# Antibody variants against an Oceanidesulfovibrio monooxygenase

The target is antibiotic biosynthesis monooxygenase from Oceanidesulfovibrio.

Target sequence: MVMSDDAVIVLAMLTFKNGLPREVRDFLPELVAKTRAEAGCIRYVPHLPSENDSKLYFHEEWENATALEKHAASEHLKKFRELAAPHLVDGKSDVTLWRAIA

Starting Fv, with heavy chain (HC) and light chain (LC) each numbered sequentially: VH: QVQLPESGPRLVKPSETLSLTCSVSGESIDLDYQKWTWIRQHPGKGLEWIGNILYWWLTVYSPSLKTRLTISIDTSKNQFYLRLNSATAADTAVYYCARRETKFEDDDDTMTVKVVWGQGTTVTVSS VL: DIVMTQSPLSLPVTPGEPASISCRSSQSLLESNGHNRLDWYLQKPGQSPQLLIYLGSNRFSGVPDRFSGSGSGTYFTLKISRVEAEDVGVYYCMQATLLLSTFGQGTKVEIK

All structures and effects described here come from computational prediction, not measurement.

## CDR-H1, CDR-H2 and the light chain

The first mutant, HC Trp56Asp + LC Glu31Phe + LC Ser32Asn + LC Leu98Lys, is predicted to bind far more weakly than the starting design. Originally, HC Trp56 lies against target Leu14, Arg81 and Ser93, and LC Leu98 grazes target Leu97. LC Glu31 hydrogen-bonds to target Ala65 and Thr66, and LC Ser32 to target Asp6 and Asn64. The mutant cannot be placed reliably on the target, so its contacts are unknown and no single change can be blamed. The starting design stays.

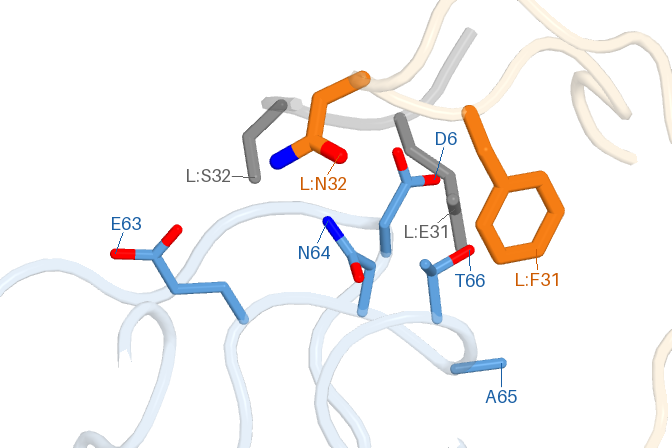
LC Glu31Phe + LC Ser32Asn, with old side chains in gray, new ones in orange, and target Asp6, Glu63, Asn64, Ala65 and Thr66 in blue. Here and below, any dashes link polar atoms that lie close in one sampled model; some don't hold up in repeat predictions, and the text doesn't count them.

With HC Asp32Gly, predicted affinity rises. This CDR-H1 position trades a salt bridge with target Arg81 for a backbone-to-backbone hydrogen bond with target Ala73. HC Tyr33 eases off that alanine, while LC Leu98 settles against target Leu97. Removing the side chain may let the loop approach the target helix more comfortably. This mutant becomes the best design so far.

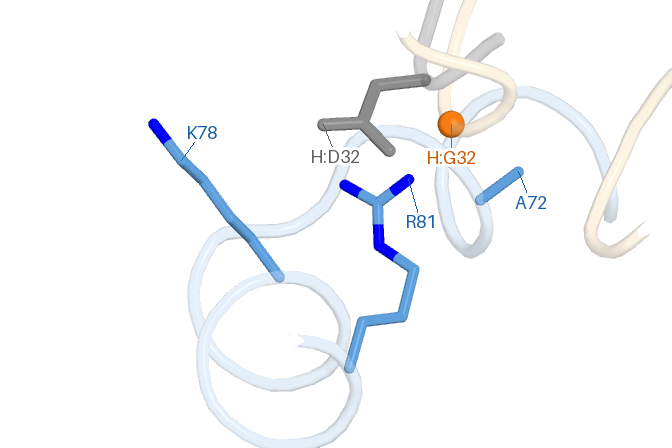
HC Asp32Gly beside target Ala72, Lys78 and Arg81.

Next door, HC Leu31Glu is expected to hurt and is not kept. Neither side chain holds a lasting contact with the target, but the binding pose moves. HC Gly32 loses its hydrogen bond and HC Trp56 leaves target Leu77. A new salt bridge from HC Lys35 to target Glu69 and the return of HC Tyr33 to target Ala73 apparently do not compensate. The leucine may act indirectly, by shaping the loop.

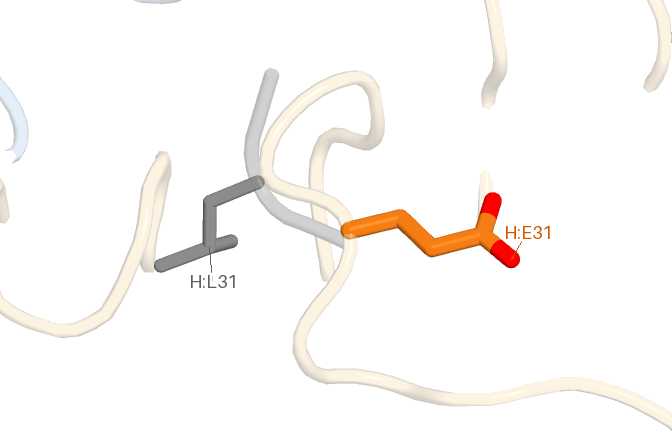
HC Leu31Glu, with the earlier binder superimposed on the new pose and no target residue near enough to show.

HC Tyr55Leu, in CDR-H2, has a large positive predicted effect. The tyrosine rests on target Leu68 and Ala72, whereas the leucine meets target Leu68 and Glu69. Nearby, HC Asp30 gains a salt bridge to target Lys78, and the HC Trp56 backbone gains a hydrogen bond to target Arg81. The ring may have been too bulky to let its neighbors seat against the helices. The change is carried forward.

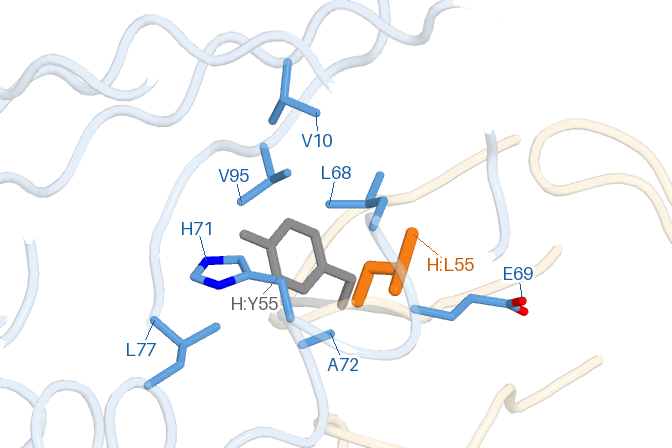
HC Tyr55Leu among target residues including Leu68, Glu69, His71 and Ala72.

The mutant HC Tyr33Thr + HC Trp57Phe + HC Val60Leu + LC Phe60Ala is expected to be a stronger binder. HC Thr33 sits against target Ala73, which the tyrosine only skimmed, and HC Phe57 covers target Lys92 and Ser93 as the tryptophan did. Position 60 of either chain has no consistent target contact before or after.

In CDR-H3, HC Phe104 moves from target Thr66 to Ala73, HC Asp109 picks up target Thr66, and the HC Asp108 backbone bonds to target Lys70. The HC Gly32 hydrogen bond disappears, as does the packing of LC Leu98 on target Leu97. Smaller side chains at HC 33 and 57 may ease the fit, but the credit cannot be divided. All four changes enter the best design so far.

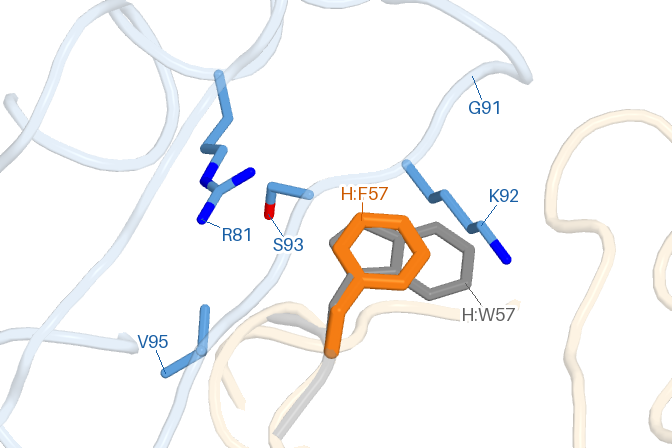
HC Trp57Phe with target Arg81, Gly91, Lys92, Ser93 and Val95.

## CDR-L1 and CDR-H1

LC His35Ser leaves predicted affinity about the same. The histidine only brushes target Thr66 and the serine makes no persistent contact, so there seems little to lose here. HC Phe104 also slips off target Ala73 without evident cost. The histidine stays.

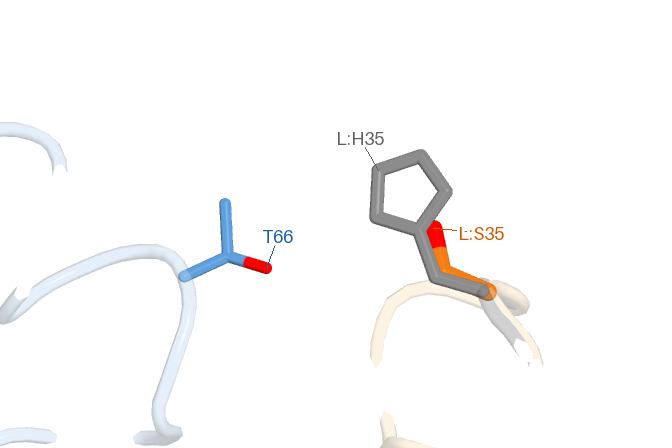
LC His35Ser near target Thr66.

Predicted affinity falls sharply with HC Gly32Tyr. The glycine lies lightly against target Glu69, Ala72 and Ala73, while the tyrosine reaches the long side chains of target Lys78 and Arg81. HC Trp56 gains a backbone hydrogen bond to target Ser93 but loses both its packing and its hydrogen bond at target Ala72, and HC Leu55 leaves target Glu69. The ring probably makes its own contacts at the expense of CDR-H2. Glycine is retained.

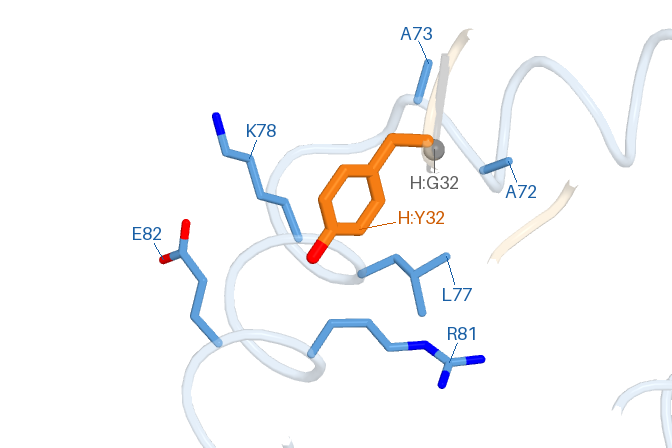
HC Gly32Tyr with target Ala72, Ala73, Leu77, Lys78, Arg81 and Glu82.

The predicted effect of LC Leu30Phe is neutral. Both side chains sit at the very edge of target Asp6, and an acidic loop residue presumably offers a larger hydrophobic group little. The change is not adopted.

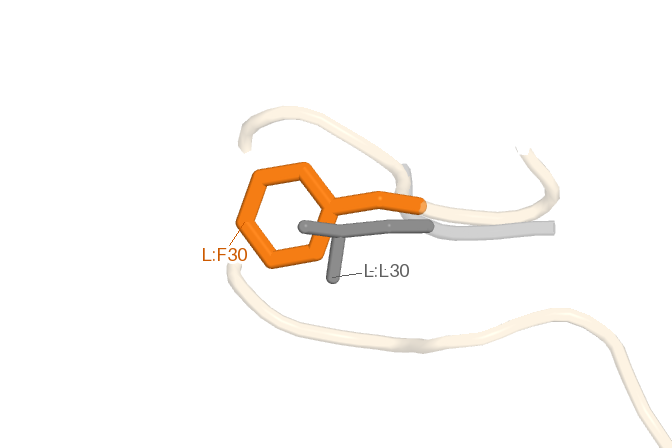
LC Leu30Phe, with no target residue close enough to appear.

LC Ser32Gly is predicted to bind about as tightly as the best design so far. The serine nestles against target Asp6 and hydrogen-bonds to it and to target Asn64. Glycine keeps only the backbone bond to that aspartate. LC Glu31 also loses its packing on target Asn64 and its bonds to the backbone of target Ala65 and Thr66. These polar contacts may be worth little because water can replace them. The serine remains.

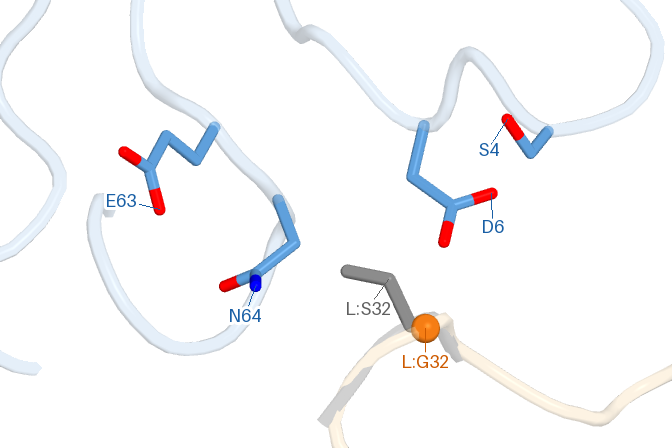
LC Ser32Gly alongside target Ser4, Asp6, Glu63 and Asn64.

## CDR-L3 and the heavy-chain loops

LC Leu98Ile is expected neither to help nor to hurt. Leucine occupies a hydrophobic patch formed by target Val8 and Ala65, and isoleucine covers the same patch while adding target Leu97. The site appears to accept either branching pattern, and the design keeps leucine.

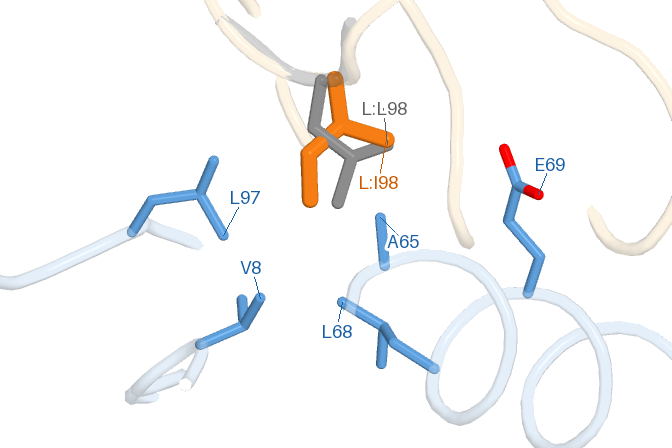
LC Leu98Ile with target Val8, Ala65, Leu68, Glu69 and Leu97.

For HC Gly32Ala + HC Phe104Ile + HC Asp109Gln + LC Leu98Arg, the predicted effect is negative. HC Ala32, like glycine, makes only glancing contacts. HC Phe104 spans target Glu69, Lys70 and Ala73, but isoleucine reaches just the lysine. Neutral HC Gln109 gives up the aspartate's salt bridge to target Lys70 and its packing on target Thr66. LC Arg98 leaves the hydrophobic patch to lie against target Asp6 and bond to the backbone of target Asp5.

CDR-H2 gains contacts with target Ala72, Val95 and Leu97, while HC Thr33 and LC Glu31 lose packing. A looser hold around target Lys70 is a plausible cause, although no change is tested alone. The set is dropped.

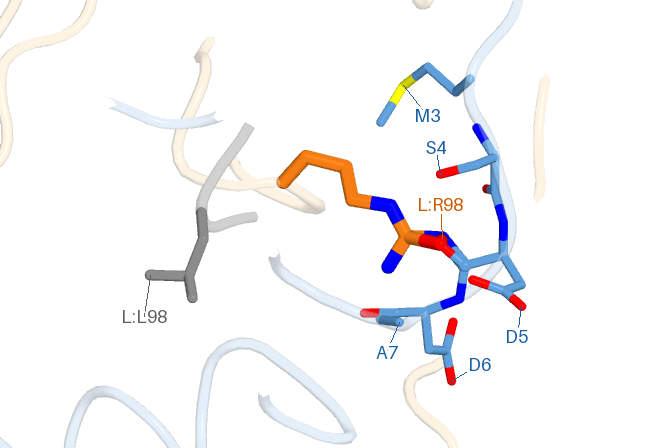
LC Leu98Arg near target Met3 through Ala7, with the earlier binder overlaid on the new pose.

HC Thr33Ile + HC Trp56Lys + HC Leu58Phe + LC Leu98Phe is expected to be a much weaker binder. HC Ile33 still meets target Ala73. HC Trp56 lies against target Ala72, Leu77 and Arg81, with hydrogen bonds to the alanine's backbone and to the arginine, whereas lysine hardly reaches the like-charged arginine. HC Leu58 runs along target Val95, Thr96 and Leu97, of which phenylalanine keeps only the valine.

LC Phe98 shifts from target Val8 and Ala65 onto target Leu68 and Glu69, the very residues that HC Leu55 now loses. HC Asp109 also parts from target Thr66. Both the missing tryptophan and crowding by the new rings could contribute, and none of these changes is kept.

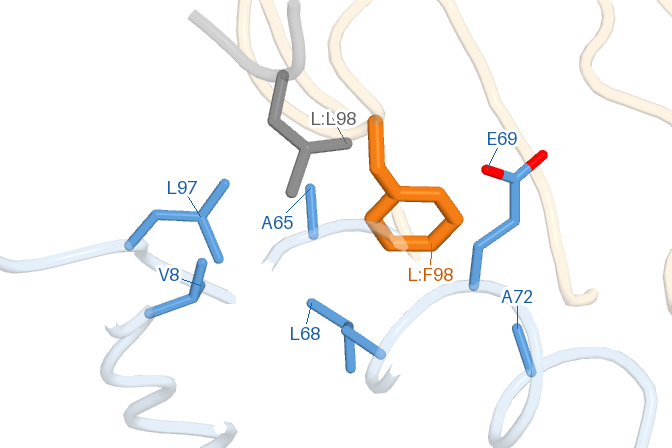
LC Leu98Phe among target Val8, Ala65, Leu68, Glu69, Ala72 and Leu97.

## Around target Lys78 and Arg81

HC Trp56Glu is predicted to bind much more weakly. Glutamate lies against target Arg81 and forms a salt bridge with it, and HC Asp30 also pairs with that arginine. However, the tryptophan's contacts with target Ala72 and Leu77 vanish. The rest of the loop loosens too, as HC Leu55, Phe57 and Leu58 lose target Glu69, Ser93 and Thr96, respectively. Charge pairing seems a poor substitute for a broad ring that supports all of CDR-H2, so tryptophan stays.

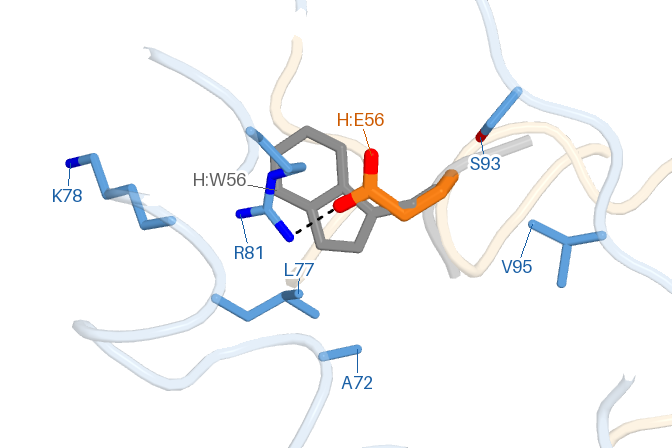
HC Trp56Glu with target Ala72, Leu77, Lys78, Arg81, Ser93 and Val95.

With HC Asp30Phe, predicted affinity falls steeply. The salt bridge to target Lys78 is gone, and the ring lies on target Glu82 and Ala85 instead. HC Phe57 gains target Leu14 and Leu88, HC Leu55 moves from target Glu69 to Ala72, and HC Trp56 loses its hold on that alanine. The aspartate may help keep the heavy-chain loops in register, which extra hydrophobic contact does not appear to replace. The mutant is set aside.

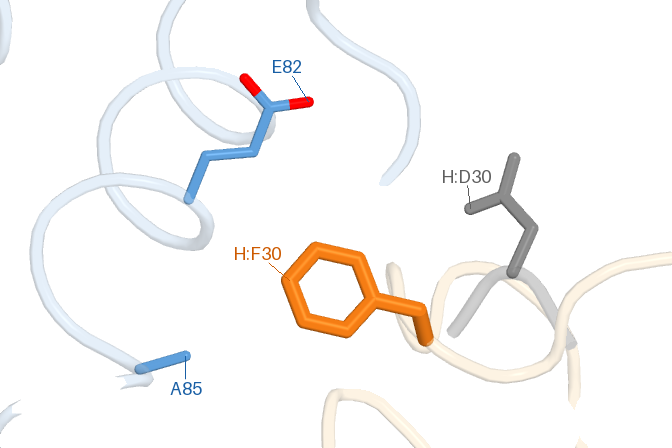
HC Asp30Phe beside target Glu82 and Ala85, with the earlier binder superimposed on the new pose.

## Along the target helix from Thr66 to Ala72

LC His35Thr has essentially no predicted effect and is not taken up. Threonine, like histidine, only grazes target Thr66. Together with the serine mutant, this suggests a tolerant position on the rim of the interface.

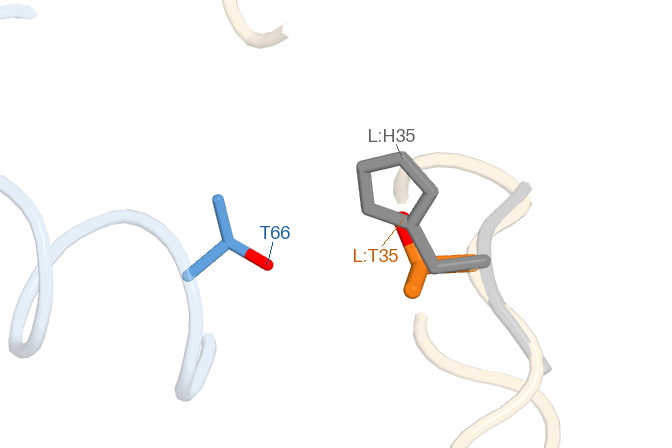
LC His35Thr next to target Thr66.

Predicted affinity holds steady with LC Asn33Thr. The asparagine's hydrogen bond to target Thr66 gives way to packing against the same residue, apparently an even trade. The design keeps asparagine.

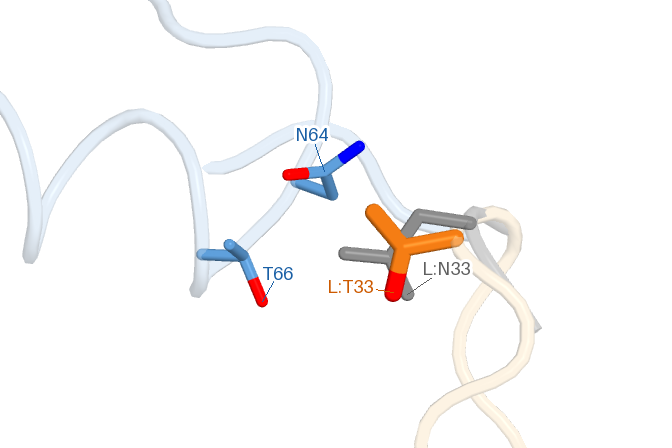
LC Asn33Thr with target Asn64 and Thr66.

HC Leu55Ala is expected to bind about as well as the best design so far. Leucine's packing on target Leu68 and Glu69 shrinks to a light touch on target Leu68 and Ala72. Backbone hydrogen bonds form from HC Gly32 to target Ala73 and from HC Thr59 to target Val95, and HC Leu60 reaches target Leu97. Meanwhile, HC Thr33, HC Asp109 and LC Glu31 lose some packing. Since alanine does as well as leucine, the earlier gain here probably owes more to removing tyrosine than to leucine's own contacts. Leucine is retained.

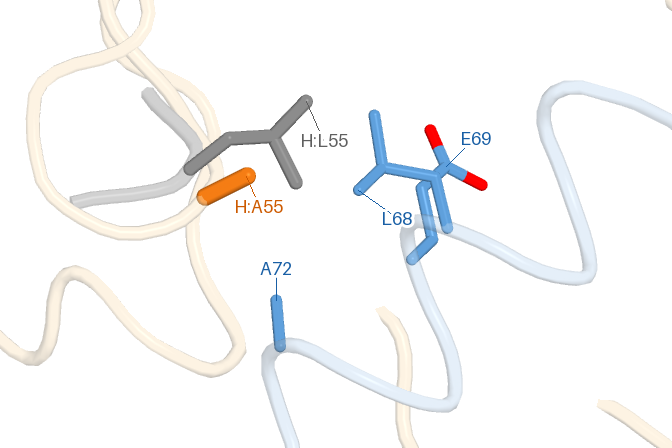
HC Leu55Ala facing target Leu68, Glu69 and Ala72.

## The whole interface

The best design overall carries HC Asp32Gly + HC Tyr33Thr + HC Tyr55Leu + HC Trp57Phe + HC Val60Leu + LC Phe60Ala. It is predicted to bind far more tightly than the starting design, and its interface is modelled with confidence.

Final sequence: VH: QVQLPESGPRLVKPSETLSLTCSVSGESIDLGTQKWTWIRQHPGKGLEWIGNILLWFLTLYSPSLKTRLTISIDTSKNQFYLRLNSATAADTAVYYCARRETKFEDDDDTMTVKVVWGQGTTVTVSS VL: DIVMTQSPLSLPVTPGEPASISCRSSQSLLESNGHNRLDWYLQKPGQSPQLLIYLGSNRASGVPDRFSGSGSGTYFTLKISRVEAEDVGVYYCMQATLLLSTFGQGTKVEIK

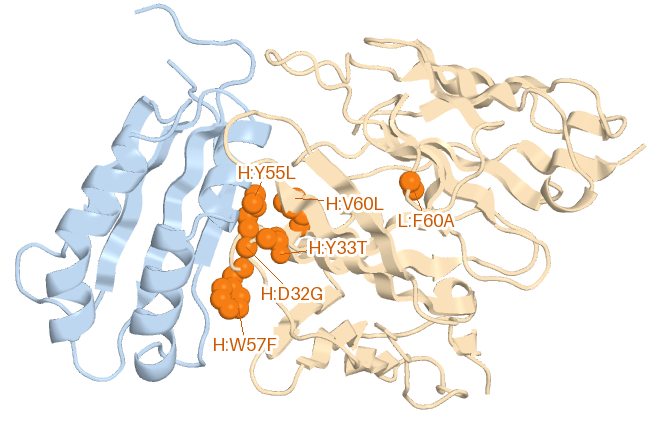
The final complex, with the target in pale blue, the binder in pale orange and side chains that differ from the start as orange spheres.

The predictions favor a binder that seats CDR-H1 and CDR-H2 closely against the target's helical surface from Leu68 to Arg81. The clearest preferences are tryptophan at HC 56, against target Ala72, Leu77 and Arg81, and an acidic residue at HC 30, facing target Lys78. Around them, less bulk is favored: glycine at HC 32, and leucine or alanine at HC 55. Leucine is preferred to glutamate at HC 31, even without a direct contact.

Other preferences are less certain because they rest on combined changes. The favored design has threonine at HC 33, phenylalanine at HC 57, and leucine at HC 58 along the target strand. It surrounds target Lys70 with an aromatic residue at HC 104 and an acid at HC 109, and places an aliphatic side chain at LC 98. Single changes at LC 30, 32, 33 and 35 make little predicted difference, though that does not show that CDR-L1 can be rewritten wholesale.

The predictions argue against aromatic rings at HC 30, 32 and 55, and against a charged residue at HC 56. On this target, they disfavor a new salt bridge or hydrophobic contact that comes at the cost of HC Trp56's fit against the helices.